A site that mixes tryptophans, prolines and aliphatic side chains with charged residues poses a double problem: a binder has to cover greasy surface without stranding the charges beside it. Here that site belongs to a DUF551 domain-containing protein from Aeromicrobium, and the binder is a nanobody.

The target sequence, possibly one domain of the protein: MTPPPRIRPQHVWVNLSTVQHAPAVYPGVLVEWRPVVKGWEALCTWASPDGVVHTGWLPAARLKPASG

The starting nanobody: QVQLQESGGGLVQAGGSLRLSCAASGGTSSINIMGWFRQAPGKEREFVAASQWSGGRTYYADSVRGRFTISRDNAKNTVYLEMNSLKPEDTAVYYCAALQFRFSGDDGDPARTFWGQGTQVTVSS

Folding the sequences together gives this model.
């Protein structure tokens, strides 16, 4: 039996800011990458401060690695 | 800081083959994905093919699947695009692209795509 492909969730900071000097940065998990016209998007799950959990494809530029 | 140097473009007849190369330098340990996009005159840039730097996953646009093959040489920090069965619609400037994004235990900059200067591929009928 071939094991399923491994998905190694990666901790990220998700930047949803629309205002340059006041970024809205949330903890999230990156699951997968996909190519798009302008480069790359990642499938992420993140929590907003109101406690709502979101899942969606985000442009790479909104993501940065998180340690710990 | 990541620098990409492309080579291998040129003029070829339909049905022919070309091999593109892209060598990366500077900050290469932070590269996550490396590959190729292209832009034909009057069209938006479109994805062609890419390879994850670790784990071996590859990606192809539907329009090139089965005709183009991406490969890499990690020791040389280089990706290759072998283009076979070329068609006039493959005519474009081909850009090497590298996605910088690496978990190294370090809170770094946001993910960033670096682009090469482009190399022209022209397929005559």
């Amino acid at each position: 039996m071939t094991p399923p492909p491994r998905i190694r969730p990666q901790h990220v900071w998700v930047n949803l800011s629309t205002v340059q000097h006041a970024p809205a940065v949330y903890p999230g998990v990156l699951v997968e990458w996909r190519p798009v016209v302008k480069g790359w998007e990642a499938l992420c799950t993140w929590a907003s401060p109101d406690g709502v959990v979101h899942t969606g494809w985000l442009p790479a530029a909104r993501l940065k690695p998180a340690s710990g | 800081q990541v620098q990409l140097q492309e080579s291998g473009g040129g003029l070829v007849q339909a049905g022919g083959s070309l091999r593109l190369s892209c060598a990366a330098s500077g900050g290469t340990s932070s590269i996550n994905i490396m590959g190729w996009f292209r832009q034909a005159p009057g069209k938006e840039r479109e994805f062609v093919a890419a390879s994850q730097w670790s784990g071996g996953r590859t990606y192809y646009a539907d329009s090139v699947r089965g005709r183009f093959t991406i490969s890499r040489d990690n020791a040389k920090n280089t990706v290759y695009l072998e283009m076979n069965s070329l068609k006039p619609e493959d005519t474009a400037v081909y850009y090497c692209a590298a996605l910088q994004f690496r978990f190294s235990g370090d809170d770094g900059d946001p993910a960033r795509t670096f682009w090469g200067q482009g190399t022209q591929v022209t397929v005559s009928s």

Numbering runs sequentially along each chain and follows no antibody scheme. All structures and outcomes below are computed predictions, untested by experiment. Each step alters the parent sequence, meaning the best design so far, and is compared with it.

## Step 1: I33F, L99F and F103A

The binder's I33 in CDR1 and L99 in CDR3 both rest against the target's W33 and W40, while F103 in CDR3 touches the target's P65. Changing them to F, F and A is predicted to improve binding, and all three substitutions are kept.

Both new rings retain the tryptophan contacts, with F33 also reaching the target's P35 and F99 its A60. A103 still touches P65, and the framework's E44 gains a salt bridge to the target's K38. Broad aromatic faces plausibly cover tryptophans better, but this step cannot divide the credit.

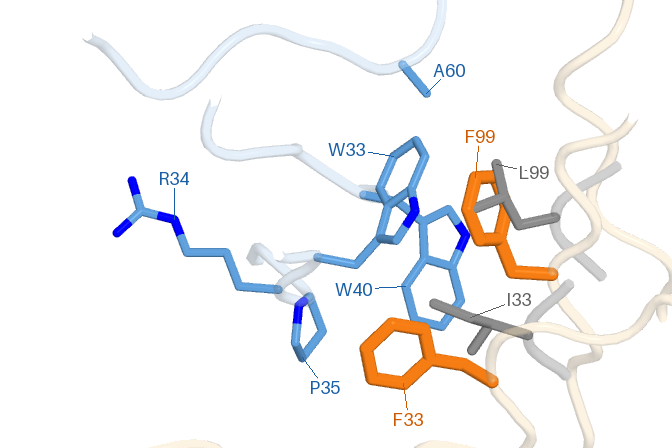
I33F and L99F beside the target's W33, P35, W40 and A60, with old side chains gray, new ones orange and target residues blue. Throughout, dashed lines are the polar contacts of just the one model drawn; a bond that most other predictions lack is treated as absent in the text.

## Step 2: F33N

The binder's F33 spans the target's W33, P35 and W40. Substituting asparagine is predicted to impair binding, so F33 stays.

N33 keeps only W40, and the framework's F47 loses a backbone hydrogen bond to the target's V37. A small polar amide is probably a poor cover for this nonpolar patch.

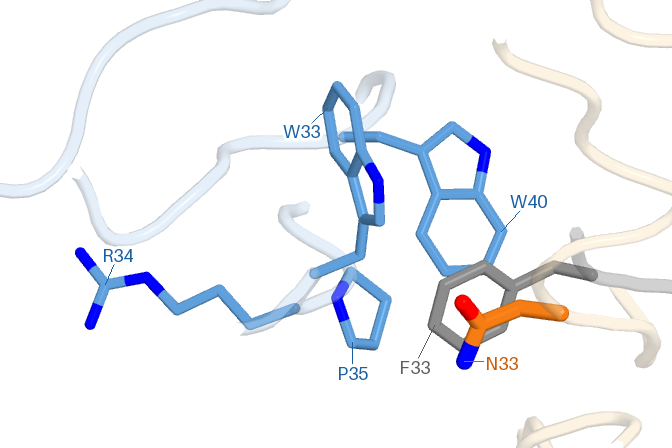
F33N with the target's W33, R34, P35 and W40.

## Step 3: R57Y and A111G

R57 in CDR2 forms a salt bridge with the target's E32, and A111 in CDR3 sits against the target's A60. Together, R57Y and A111G are predicted to impair binding, and neither is kept.

Y57 lies along the target's T2 to P5 instead, and G111 makes no lasting contact. Losing the charge pair or the methyl group could each be responsible.

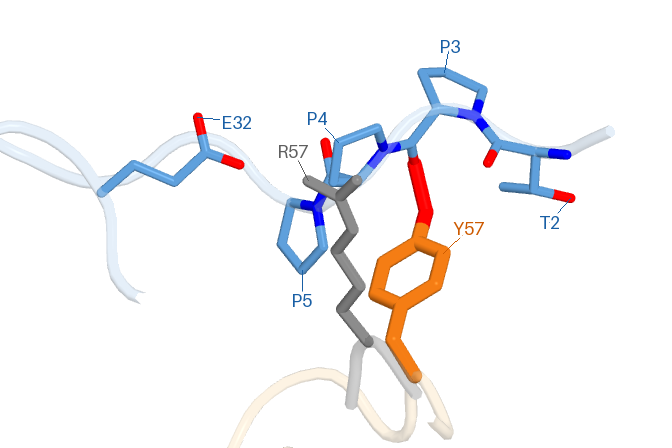
R57Y with the target's E32 and its T2, P3, P4 and P5.

## Step 4: P110S

The CDR3 residue P110 lies against the target's K64 and P65. Serine here is predicted to improve binding and joins the parent sequence.

S110 touches only K64, and small gains and losses elsewhere offer no clear explanation. Removing proline's backbone constraint may let the loop settle more comfortably.

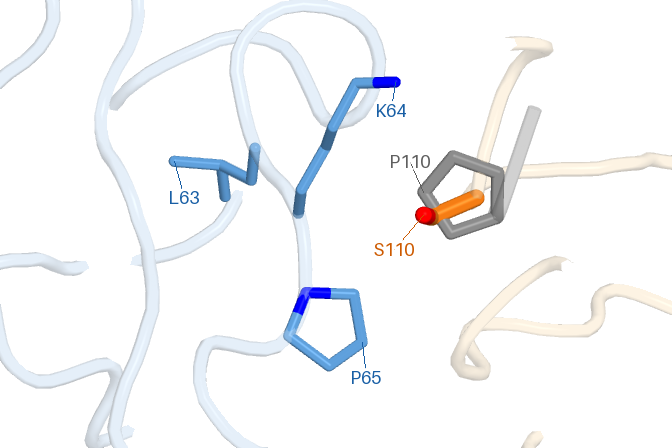
P110S near the target's L63, K64 and P65.

## Step 5: R57N and R102F

The binder's R57 pairs with the target's E32, whereas R102 in CDR3 only grazes the target's P65. The combination of R57N and R102F is predicted to impair binding severely and is discarded.

N57 has no stable partner, while F102 grazes P65 much as arginine does. The lost salt bridge is the likelier cause, since asparagine has neither arginine's charge nor its reach.

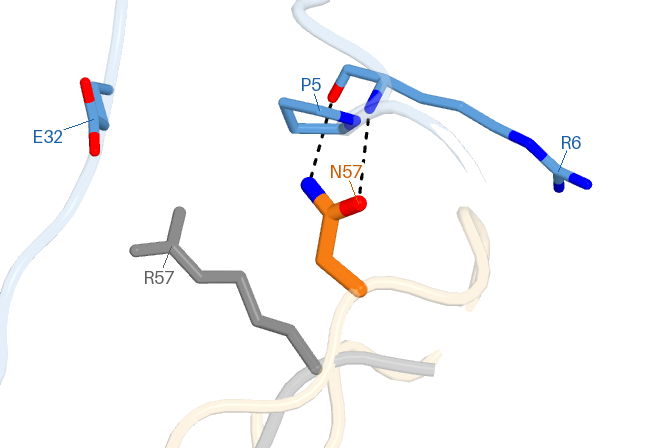
R57N with the target's P5, R6 and E32.

## Step 6: F101I

F101 in CDR3 nestles among the target's Q10, V12, L30, W33, L63, K64 and P65. With isoleucine, binding is predicted to be greatly impaired, and the parent sequence stands.

The variant has no reliable placement on the target, so its contacts cannot be read. Hydrophobicity alone seems insufficient: a shorter, branched side chain probably cannot fill the space a flat ring occupies.

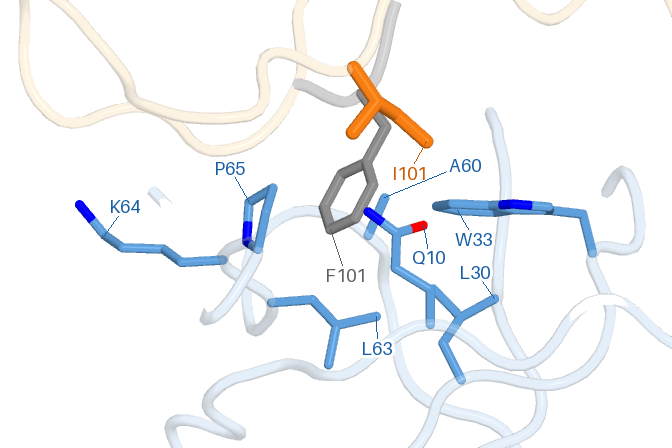
F101I, laid onto the earlier design's pose, among the target's Q10, L30, W33, A60, L63, K64 and P65.

## Step 7: F99M

The binder's F99 contacts the target's W33, W40 and A60. Methionine in its place is predicted to impair binding sharply, so phenylalanine remains.

M99 still meets both tryptophans but misses A60, and the framework's F37 shifts its contacts. A slim, flexible chain likely supports this cluster less well than a rigid ring.

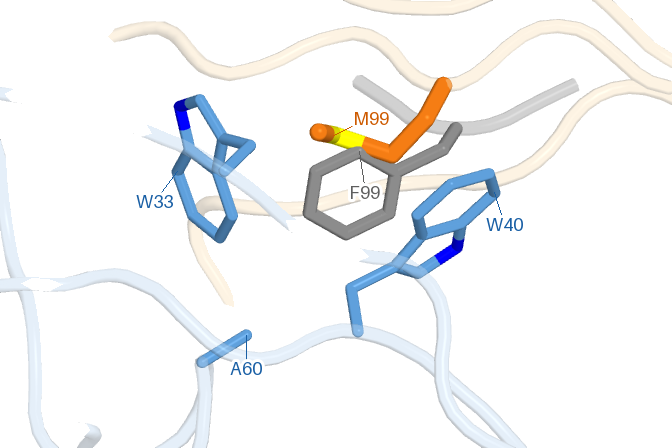
F99M with the target's W33, W40 and A60.

## Step 8: G55N and G108D

G55 in CDR2 has no persistent target contact, while the backbone of G108 in CDR3 hydrogen-bonds to the target's K64. G55N with G108D is predicted to improve binding, and both are carried forward.

Neither new residue holds a steady contact, although the binder's F33 now also meets the target's R34 and P35. An aspartate near K64 may be electrostatically helpful, but the contacts do not establish the cause or which substitution matters.

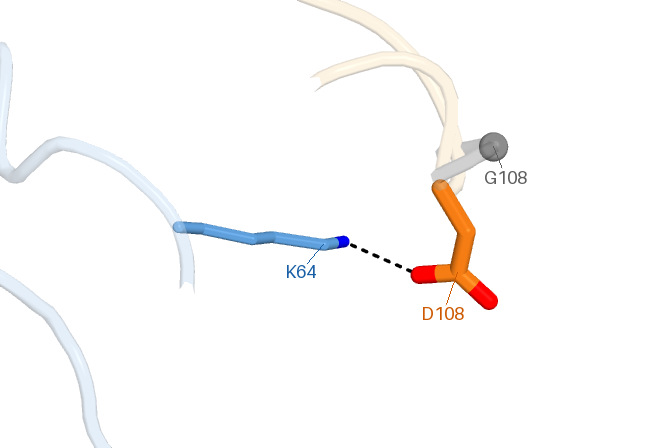
G108D near the target's K64.

## Step 9: R102F

The binder's R102, which skims the target's P65, now becomes phenylalanine on its own. Predicted binding is essentially unchanged, and the parent sequence keeps arginine.

F102 is just as peripheral. Although the parent sequence has changed since step 5, this points to R57N as the main source of that loss.

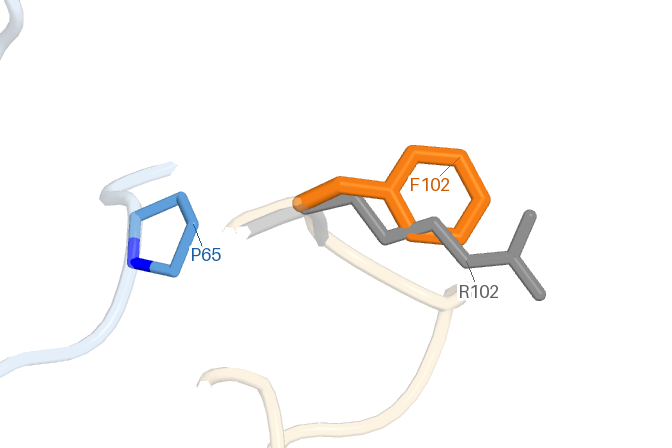
R102F beside the target's P65.

## Step 10: Q52R and D108Y

Q52 in CDR2 lightly touches the target's W33, and the binder's D108 has no regular partner. Q52R plus D108Y is predicted to impair binding, and the pair is dropped.

R52 gains a salt bridge to the target's E32 and a hydrogen bond to the backbone of its W33, while Y108 only brushes its K64. New bonds evidently do not guarantee a gain. R52 may compete with the binder's R57 for E32, or removing the negative charge near K64 may be the cost.

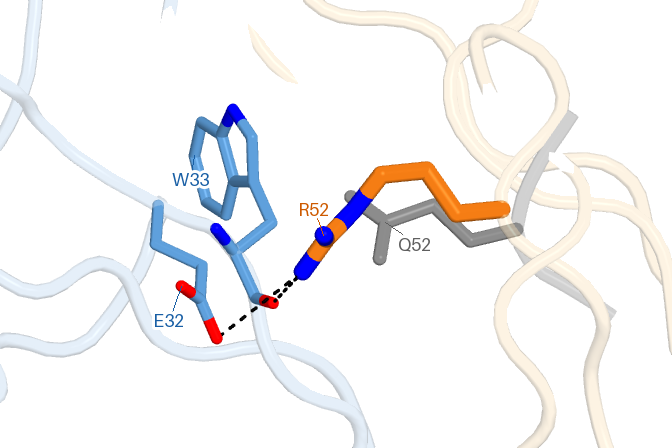
Q52R with the target's E32 and W33.

## Step 11: F33P and Y59R

The binder's F33 covers the target's W33, R34, P35 and W40, and Y59 in CDR2 also leans on P35. Introducing F33P and Y59R is predicted to impair binding heavily, so both rings stay.

No trustworthy arrangement of the complex emerges. Either change could be to blame: proline removes a broad face and constrains CDR1, while arginine brings charge to a nonpolar contact.

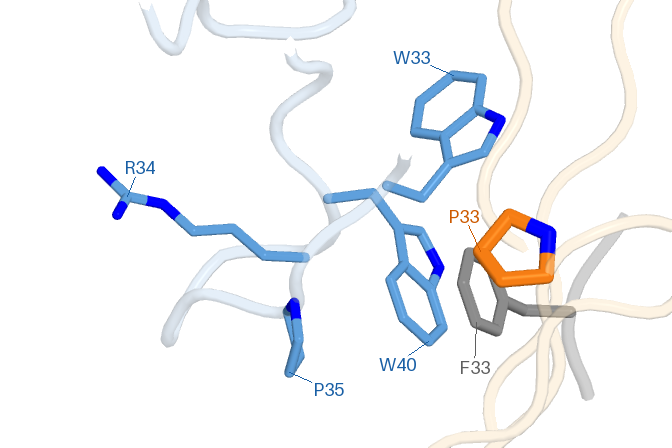
F33P with the target's W33, R34, P35 and W40.

## Step 12: F99L

F99, lying against the target's W33, W40 and A60, returns to the starting leucine. This is predicted to impair binding greatly and is not adopted.

The variant cannot be placed with confidence. Leucine and methionine both fall well short here, which suggests a need for aromatic size and shape and supports a role for L99F in step 1.

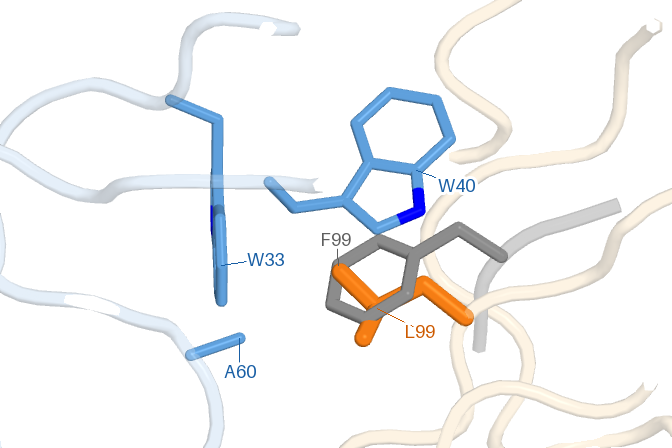
F99L with the target's W33, W40 and A60.

## Step 13: N32F, A103M and D108Y

N32 in CDR1 grazes the target's W33, the binder's A103 grazes the target's P65 and S67, and D108 lacks a firm contact. Changing them to F, M and Y is predicted to impair binding markedly; none is retained.

F32 now presses on W33, M103 lies along the target's P65, A66 and S67, and Y108 brushes its K64. These added contacts do not explain the loss. D108Y is shared with step 10, making it a suspect, but it is never tried alone.

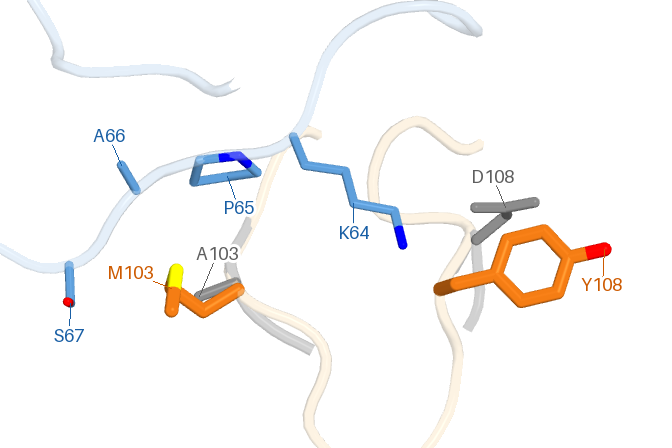
A103M and D108Y with the target's K64, P65, A66 and S67.

## Step 14: N55L, Y59N and F101L

The binder's N55 has no settled contact, Y59 rests on the target's P35, and F101 fills the pocket around the target's V12, L30 and L63. N55L, Y59N and F101L together are predicted to impair binding severely and are set aside.

The complex has no dependable geometry. F101L echoes the ring removal in step 6, though the other substitutions may contribute.

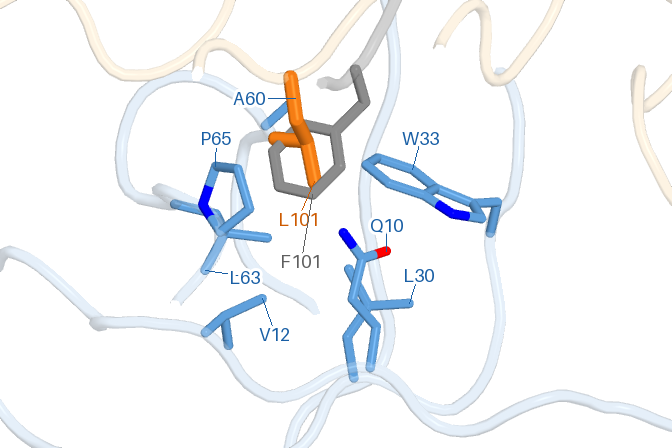
F101L among the target's Q10, V12, L30, W33, A60, L63 and P65.

## Step 15: N32I

The binder's N32 makes only glancing contact with the target's W33. Isoleucine is predicted to improve binding and enters the parent sequence.

I32 sits firmly against that tryptophan, with no other contact changes. A nonpolar side chain probably covers the indole better than an amide does. F32 also reaches it in step 13, but the accompanying substitutions obscure its effect.

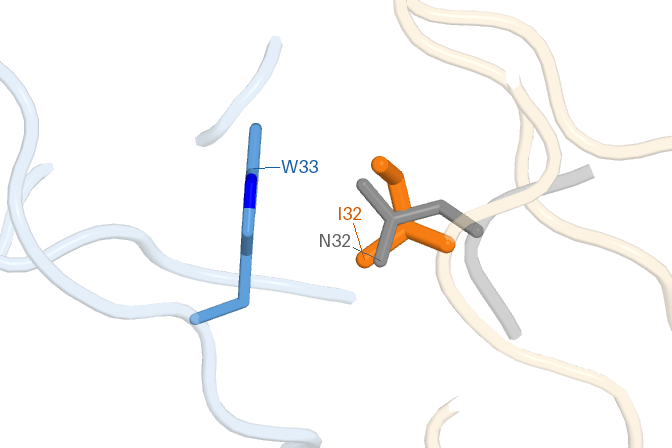
N32I beside the target's W33.

## Step 16: I32N, F33I and F101Y

The binder's I32, F33 and F101 all touch the target's W33, with F33 extending to W40 and F101 into the neighboring pocket. Restoring N32 and I33 while introducing Y101 is predicted to impair binding drastically, so the parent sequence is unchanged.

No convincing bound position is found. Tyrosine's hydroxyl may fit the largely nonpolar pocket poorly, but the two reversions prevent a verdict on it.

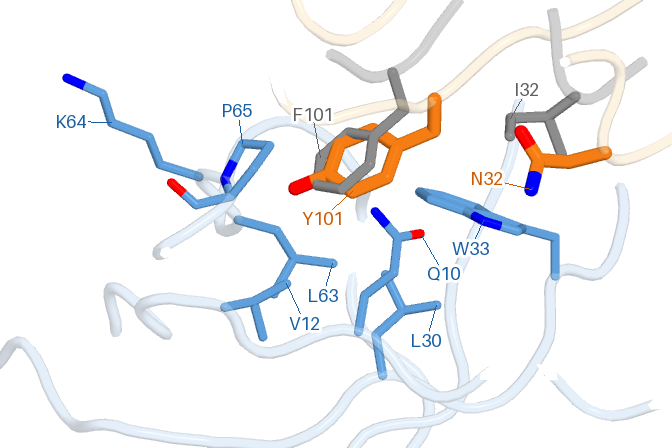
F101Y and I32N with the target's Q10, V12, L30, W33, L63, K64 and P65.

## Step 17: Q52L

The binder's Q52 just reaches the target's E32 and W33. Leucine leaves predicted binding about the same, and glutamine stays.

L52 makes no consistent contact, suggesting that glutamine's light touches contribute little.

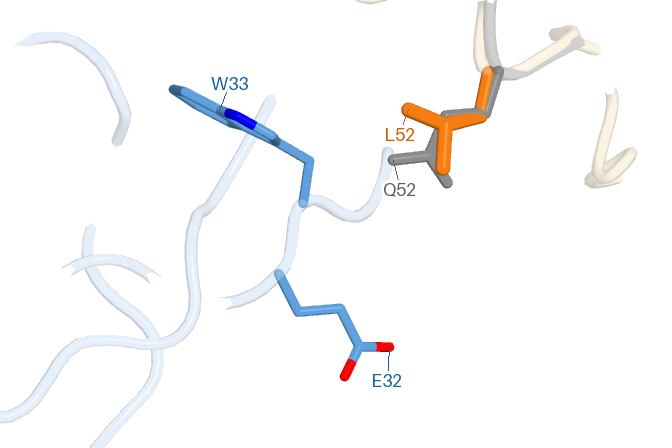
Q52L near the target's E32 and W33.

## The resulting design

The best design overall is the one from step 15, carrying N32I, I33F, G55N, L99F, F103A, G108D and P110S. It is predicted to bind far better than the starting nanobody, with moderate confidence in the modelled interface.

Its sequence: QVQLQESGGGLVQAGGSLRLSCAASGGTSSIIFMGWFRQAPGKEREFVAASQWSNGRTYYADSVRGRFTISRDNAKNTVYLEMNSLKPEDTAVYYCAAFQFRASGDDDDSARTFWGQGTQVTVSS

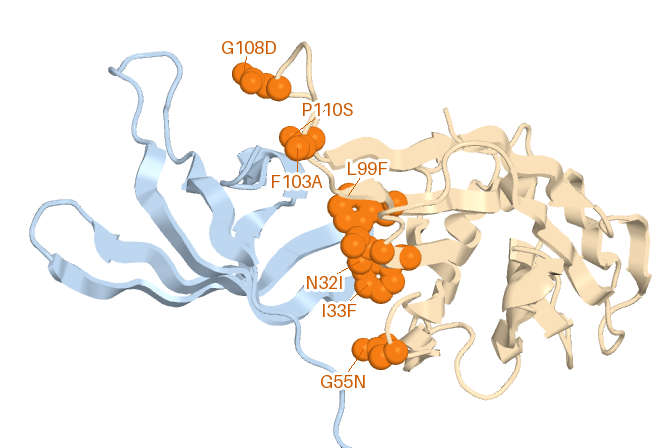
The whole final complex, with the target pale blue, the binder pale orange and side chains that differ from the start as orange spheres.

## What this target wants

The predictions favor an aromatic core around the target's W33 and W40. Binder positions 99 and 101 give the clearest case for phenylalanine, one bridging the tryptophans and A60, the other filling the pocket by V12, L30 and L63. A ring at 33 and isoleucine at 32 extend the cover, while the binder's F37, F47 and Y59 line the target's stretch from P35 to W40.

Around that core, the predictions favor complementary charges: the binder's R57 with the target's E32, E44 with K38, and D108 with K64. The last pair forms a salt bridge in the final model, though its separate value is uncertain. Serine is preferred to proline at binder position 110, while leucine at 52 and phenylalanine at 102 make little difference.

The changes to avoid, on these predictions, are aliphatic replacements for the rings at 99 and 101, a small polar residue at 33, and probably loss of the positive charge at 57. Extra bulk or bonds at the rim should not be assumed to help.